Client: The target is a flagellar brake protein from Clostridia: MSIKFIVNSRVEVIDDTEVYKSTIQNETDETIAISLPVKDGVYITPQIGESIQFYYYSDTHVYKVDAVVLGRTIENAVPLIILGEFKNIMRIQRRQFVRVSAALNMKFIKVTESEIDSEVDYSSKSIYKGILLDISGGGFRLGTSEKLNLKELIEADLPIEDERIKVLGEVVRVEKQQDNIYYYGIKYINIEERTRDKIIRFIFTLMRKQRNSL

The starting minibinder is: DEALEKLMPQLFDDPEDAYKITLFNLRYYKKFYGGTPEFKESVEFIMEYFGGSPEFDELLEDN

Modelled complex:
């Protein structure tokens, strides 16, 4: 068992069939302190000595961890639960989609939350250019000179061979700028199953074509 | 297979996860394109890397 817990990382405490959200507030070599787990305004307070399970979200992976509630404390008027005796650490693959590198020109527009639920009004939109840096069935990595913020919404025109594929996406990661290019992770929103399948087909086609070009 | 390593680097971070993810994506691909020659080529291409398995054999069956 060798996992490093990082302060401010997301935790989800598992209680029966529900998950309750929390955040790591403190850590030591042997313990972490998490905020009271909450779901829809309802808090849980596991008892001292109780064994619990939680998901820990690191930068790269999700882990399922068993722990014991060692105590409770209050820090800056925030109640905390002290967890330790970590065991049965299991890495859980949360990424369900193959990701393939690319370097393809693409276009996108900015959209509003109301346009996610209804038709996009194209008459008022500026078209922006970008580079598709990788692509998966769950999202893609975008390079562009246009500045985007976390949670910003776009409609992307993906360069899928013989088909023009438009997808709605949300900025879920803002990466370091390099050479006047911003880099973003984009997650698909409300993608239809058939559209996702077309993207996955394209991904496997890309892998075969690039191998054959040797 | 060095070309596949460069194209899909997740295969070399954790090969067991890579197998599971690839299988899930091929099952997704099968949903609308199962039975096509292109799909069969894709499964056979992946099998060159991972080898054969009962799960891959199931993908090639007509259901």
């Amino acid at each position: 068992m060798s996992i490093k817990f990082i302060v401010n990382s997301r935790v989800e405490v598992i209680d029966d069939t529900e998950v309750y959200k929390s955040t790591i507030q403190n850590e030591t070599d042997e313990t972490i302190a998490i905020s009271l787990p909450v779901k829809d305004g309802v808090y849980i307070t596991p008892q001292i000595g109780e064994s619990i399970q939680f998901y820990y979200y690191s930068d790269t992976h999700v882990y399922k961890v068993d722990a014991v509630v060692l105590g409770r404390t209050i820090e800056n008027a925030v109640p905390l639960i002290i967890l330790g005796e970590f065991k049965n650490i299991m890495r859980i693959q949360r990424r369900q989609f193959v990701r393939v590198s690319a370097a393809l020109n693409m276009k996108f527009i900015k959209v509003t939350e109301s346009e996610i639920d209804s038709e996009v009004d194209y008459s008022s939109k500026s078209i922006y250019k970008g580079i598709l840096l990788d692509i998966s069935g769950g999202g893609f990595r975008l390079g562009t000179s246009e500045k985007l913020n976390l949670k910003e919404l776009i409609e992307a025109d993906l360069p899928i061979e013989d088909e023009r594929i438009k997808v709605l996406g949300e900025v879920v990661r803002v990466e370091k700028q390099q050479d006047n290019i911003y880099y973003y992770g984009i997650k698909y929103i409300n993608i239809e199953e058939r559209t996702r399948d077309k993207i996955i087909r394209f991904i496997f086609t890309l892998m075969r074509k690039q191998r054959n070009s040797l | 297979d060095e070309a596949l390593e460069k194209l899909m680097p997740q295969l070399f971070d954790d090969p067991e996860d890579a197998y599971k993810i690839t299988l899930f994506n091929l099952r997704y691909y099968k949903k609308f394109y199962g039975g096509t020659p292109e799909f069969k080529e894709s499964v056979e291409f992946i099998m060159e890397y991972f080898g054969g398995s009962p799960e891959f054999d199931e993908l090639l069956e007509d259901n």

Where do they meet?

Consultant: On the target, a helical stretch from Glu193 to Arg211 presents Phe204 and Met207 among several arginines, beside a loop running from Arg91 to Val100. The binder lays three helices across this site. All structures and outcomes here are computed predictions, which real binding may not follow.

Client: The starting design is our reference. The first step is F24R, where the binder's Phe24 rests against target Gln96 and Phe97. What happens?

Consultant: It is predicted to be neutral, so the reference stays. Arg24 keeps the Gln96 contact, while binder Tyr28 picks up Phe97, perhaps compensating for the missing ring.

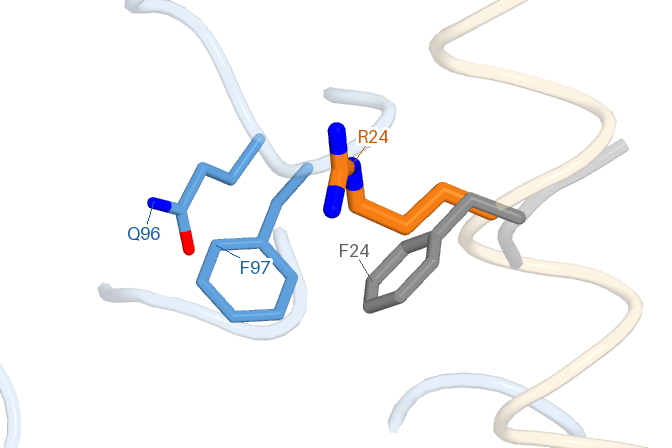
F24R beside target Gln96 and Phe97, with the old side chain gray, the new one orange and target residues blue. Only one of the repeated predictions is pictured each time, with dashes for its possible hydrogen bonds; the text follows the consensus of the predictions, so the two can differ.

Client: What about L26F? Leu26 touches target Phe204.

Consultant: That ranks far worse and is dropped. No reliable complex emerges, so I can only infer that the space beside Phe204 is too tight for a rigid ring.

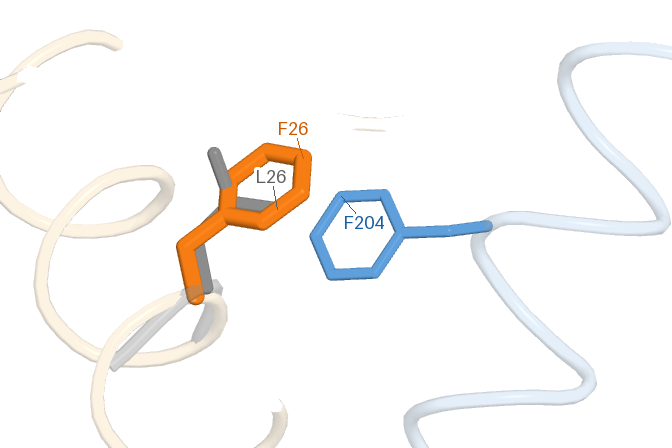
L26F next to target Phe204.

Client: Suppose we combine L7A, L26N and E38L. Leu7 touches target Gln210 and makes a backbone hydrogen bond with Ser101, Leu26 meets Phe204, and Glu38 pairs with Arg201 and hydrogen-bonds to Thr205.

Consultant: The set is predicted to be strongly deleterious, leaving the binder's placement uncertain. It trims nonpolar surface and removes a salt bridge, but the effects cannot be separated.

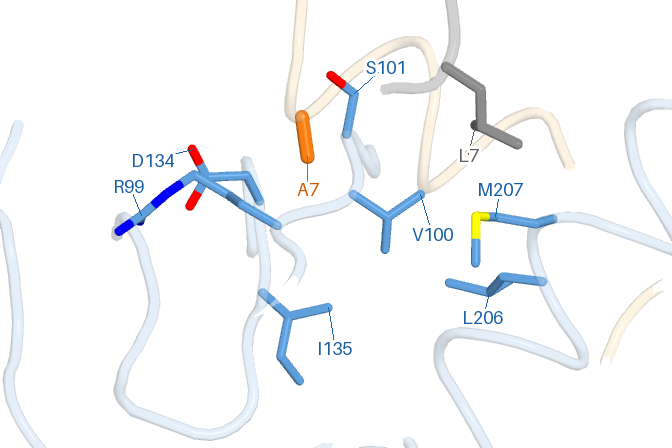
L7A overlaid on the reference pose, near target Val100, Ser101 and Met207.

Client: And D17N with L26Q? Asp17 forms a salt bridge with target Arg91 and a hydrogen bond with Gln93, while Leu26 lies against Phe204.

Consultant: This pair underperforms badly in silico, with no dependable pose. Losing the charge could matter, as could placing a polar amide against an aromatic ring.

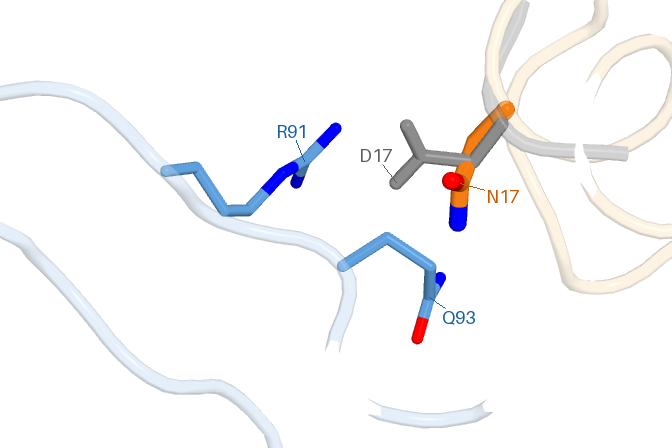
D17N overlaid on the reference pose, with target Arg91 and Gln93.

Client: Next come F32M and E38R. Phe32 covers target Glu193, Arg194 and Asp197, and Glu38 engages Arg201 and Thr205.

Consultant: Together they are predicted to weaken binding greatly, and the model cannot settle on an arrangement. Arg38 would face a positive Arg201, a plausible penalty, though Met32 may contribute.

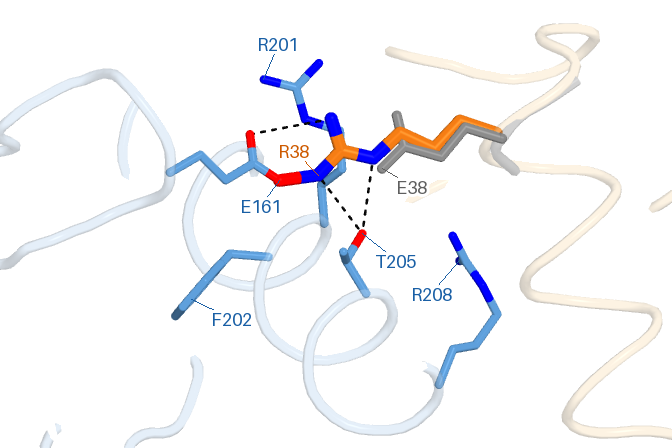
E38R with target Glu161, Arg201, Thr205 and Arg208.

Client: How does D13E fare? Asp13 sits in a binder loop with no lasting target contact.

Consultant: It ranks better and becomes the reference. Glu13 has no lasting contact either, but binder Leu4 gains target Met207, and binder Gln10 gains Val98 and a hydrogen bond to the Phe97 backbone. Any benefit appears indirect.

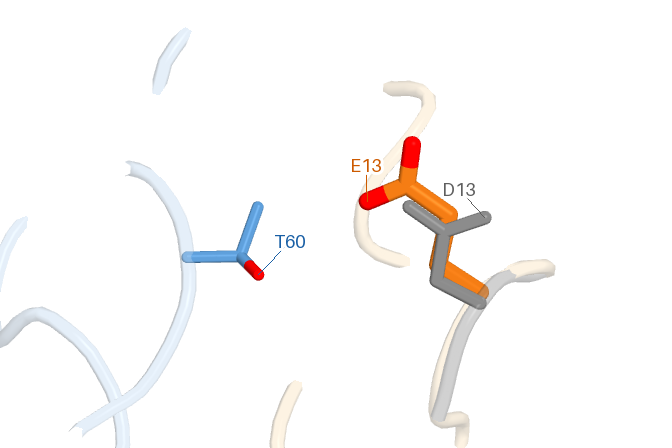
D13E near target Thr60.

Client: Now take Q10M, L26F and F45N. Gln10 hydrogen-bonds to the target backbone at Phe97 and Arg99, Leu26 touches Phe204, and Phe45 spans Met207, Arg208 and Arg211.

Consultant: The variant ranks far below the reference and has no trustworthy pose. L26F was very damaging alone and may suffice to explain this, so we learn little about the other two mutations.

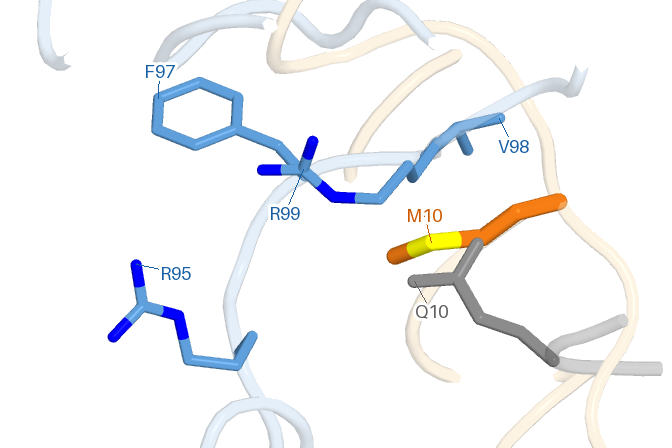
Q10M overlaid on the reference pose, with target Phe97, Val98 and Arg99.

Client: What of P15R plus T22L? Pro15, in the second helix, has no regular target partner, and Thr22 touches Phe204.

Consultant: They are predicted to be beneficial, and both carry forward. Leu22 reaches target Met207 as well as Phe204, while Arg15 finds no regular partner. A larger nonpolar side chain plausibly suits that greasy patch, though neither mutation is tested alone. The first helix also changes contacts, with binder Leu7 trading target Ser101 and Gln210 for Leu214.

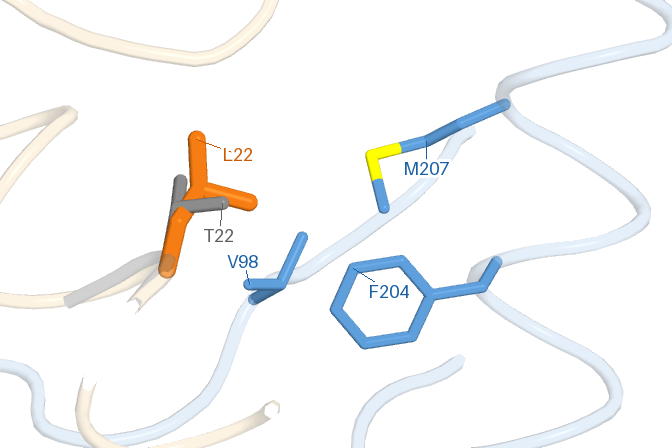
T22L among target Val98, Phe204 and Met207.

Client: The next step joins P9S, E13N and F24R. Pro9 and Glu13 lack consistent contacts, and Phe24 meets target Gln96 and Phe97.

Consultant: This outperforms the reference in silico and replaces it. Arg24 hydrogen-bonds to Gln96, Asn13 grazes target His61, and Ser9 stays free. Binder Leu7 also gains target Met207. Since F24R alone was neutral earlier, the gain may come from the other mutations or from the combination.

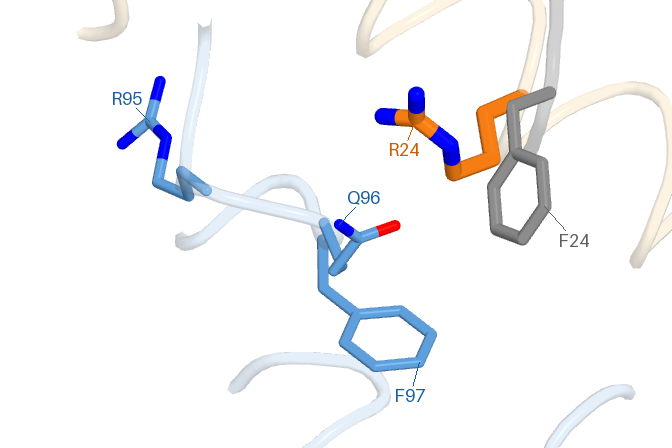
F24R with target Arg95, Gln96 and Phe97.

Client: Consider L7Y, D17V and F45D. Leu7 now touches target Met207 and Arg211, Asp17 holds Arg91 and Gln93, and Phe45 covers Met207, Arg208 and Arg211.

Consultant: They rank worse, so we keep the reference. Tyr7 adds a hydrogen bond to target Gln210, and Asp45 forms salt bridges with Arg208 and Arg211. However, Val17 gives up both polar partners for target Asp59 and Thr60, and position 45 loses Met207. The new bonds apparently do not repay the losses.

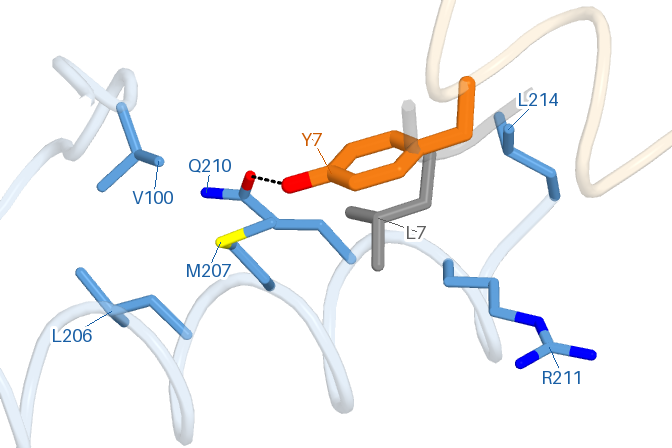
L7Y with target Met207, Gln210, Arg211 and Leu214.

Client: What does R24W do, given Arg24's hydrogen bond to target Gln96?

Consultant: It is predicted to leave binding essentially unchanged and is not kept. Trp24 touches Gln96 without the hydrogen bond, suggesting that bond is dispensable.

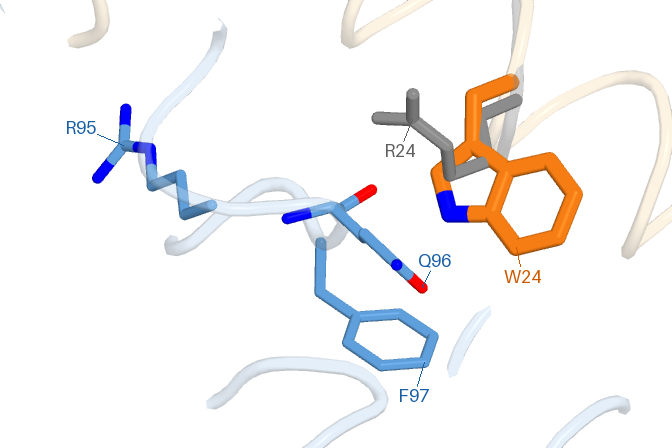
R24W beside target Arg95, Gln96 and Phe97.

Client: And E41R? Glu41 makes a salt bridge with target Arg208.

Consultant: The ranking hardly moves, and Glu41 stays. Arg41 puts like charges close together, and binder Glu38 loses its bridge to target Arg201. The contacts do not explain why this is tolerated.

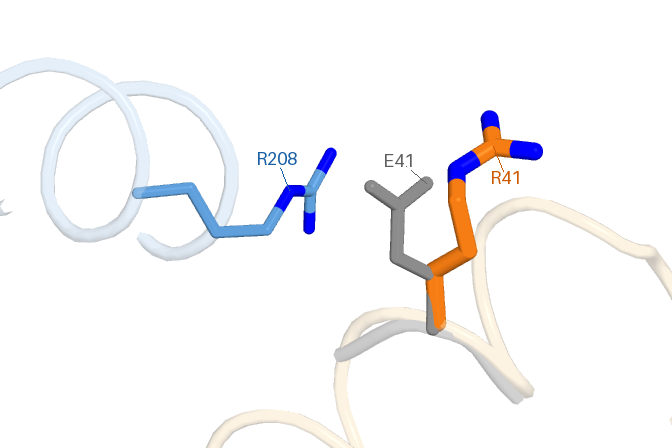
E41R beside target Arg208.

Client: How about K6D, N25Y and Y29L? Lys6 touches target Leu214. Asn25 hydrogen-bonds to the backbone of Gln96 and Val98 amid Phe97 and Phe204, and Tyr29 lies against Arg201 and Phe204.

Consultant: The trio is predicted to be severely deleterious, and no convincing complex forms. Tyrosine could not reproduce the compact amide's paired backbone bonds, which is my suspicion, but either other mutation could share the blame.

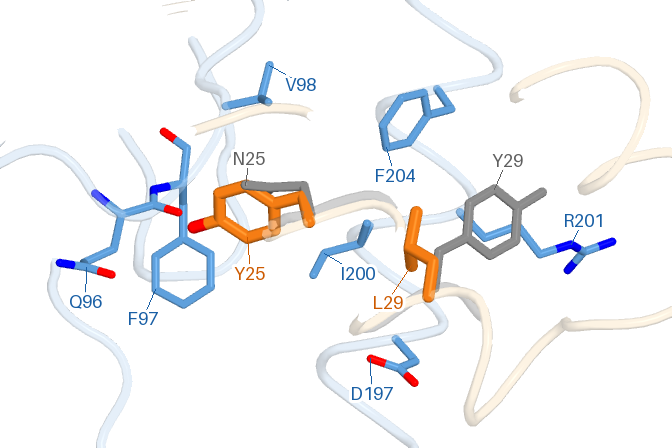
N25Y and Y29L overlaid on the reference pose, with target Gln96, Val98, Arg201 and Phe204.

Client: Then L4F with R24H? Leu4 touches target Arg211, and Arg24 bonds to Gln96.

Consultant: They perform on a par with the reference in silico, and are left aside. Phe4 still meets Arg211, and His24 touches Gln96 without a hydrogen bond. Position 24 again looks permissive.

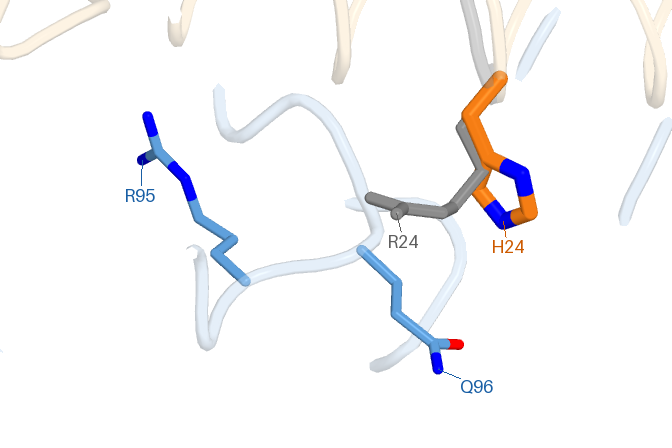
R24H near target Arg95 and Gln96.

Client: Lys31 pairs with target Glu193. What follows from K31N?

Consultant: A neutral prediction, with the reference retained. Asn31 only brushes target Asp197, so the lost salt bridge probably contributes little, as is common where water competes for the charges.

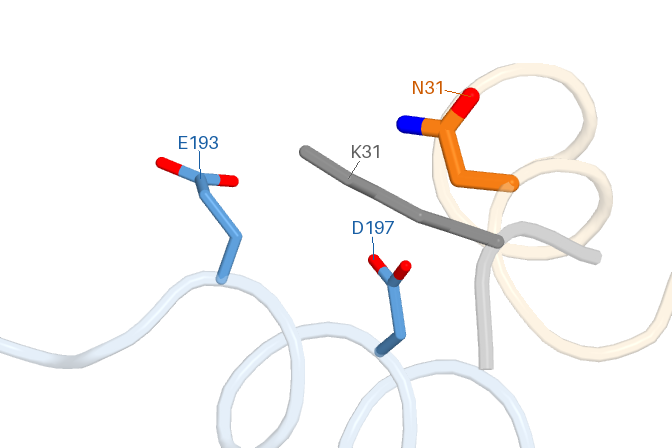
K31N with target Glu193 and Asp197.

Client: What if E41L replaces the glutamate that pairs with target Arg208?

Consultant: It ranks level with the reference and is not adopted. Leu41 leans on Arg208 without a salt bridge. Alongside E41R, this suggests that charge at position 41 matters little.

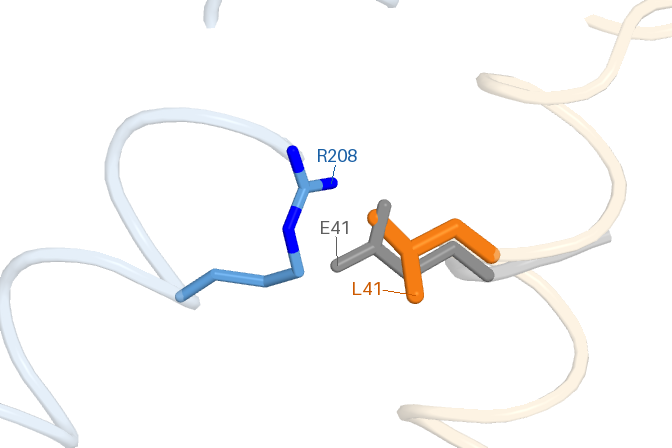
E41L against target Arg208.

Client: Take I21V, E38D and E48F together. Ile21 touches target Gln93, Arg95, Phe97 and Val98. Glu38 engages Arg201 and Thr205, close to the like-charged Glu161, and Glu48 pairs with Arg211.

Consultant: These are predicted to weaken binding, so they are discarded. Val21 retains only Phe97 and Val98, Asp38 just skims target Arg208, and Phe48 finds no stable partner. Binder Asp17 also loses its bridge to target Arg91. Shorter reach and lost charge pairs may add up, with no single cause isolated.

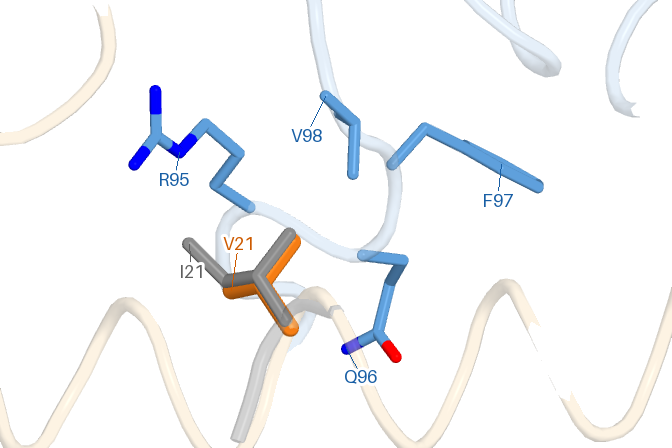
I21V, with the earlier binder overlaid on the new pose, near target Arg95, Phe97 and Val98.

Client: And N25D with Y29H? Asn25 bonds to the target backbone at Gln96 and Val98, while Tyr29 touches Arg201 and Phe204.

Consultant: The pair underperforms in silico and is not taken up. Asp25 keeps the Val98 bond but loses the one to Gln96, as fits a side chain that can accept hydrogen bonds but not donate them. His29 bonds to target Asp197 but leaves Phe204. Either loss could account for the decline.

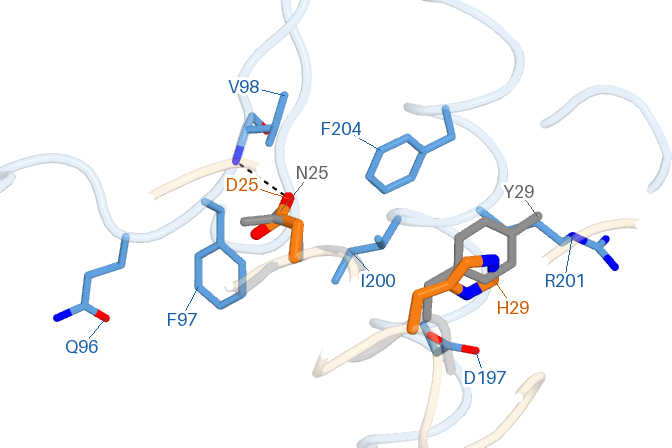
N25D and Y29H with target Gln96, Val98, Asp197 and Phe204.

Client: Which design ranks best overall?

Consultant: The one carrying P9S, D13N, P15R, T22L and F24R: DEALEKLMSQLFNDREDAYKILLRNLRYYKKFYGGTPEFKESVEFIMEYFGGSPEFDELLEDN

It ranks far better than the start, and its interface is predicted with confidence.

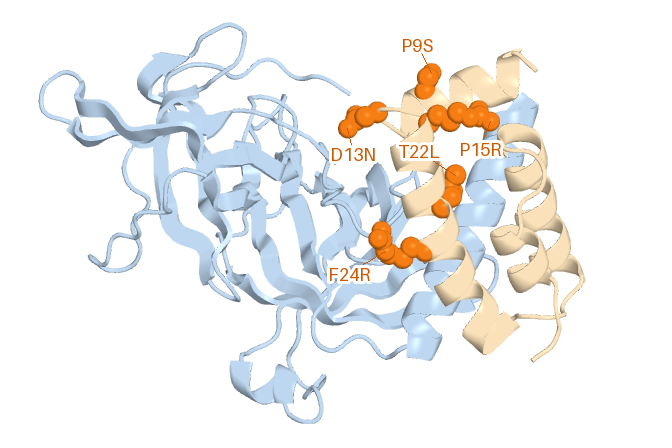
The final complex, with the target pale blue, the binder pale orange and side chains that differ from the start as orange spheres.

Client: So what does this target want from a binder?

Consultant: The predictions favor nonpolar cover over target Val98, Phe204 and Met207, supplied by binder Leu22, Leu26, Tyr29 and Phe45, with Ile21 against the target loop. They also favor an amide at binder position 25 that bonds to that loop's backbone, and acidic side chains at 17 and 38 facing target Arg91 and Arg201. Most of these preferences rest on combined mutations, so they are tentative.

Binder positions 24, 31 and 41 tolerate the substitutions tried, and loop position 13 can matter without a firm contact. The clearest thing to avoid is phenylalanine at 26. Variants that put a polar residue there, disturb Asn25 together with Tyr29, or give up the ring at 45 are also disfavored, even when they gain salt bridges.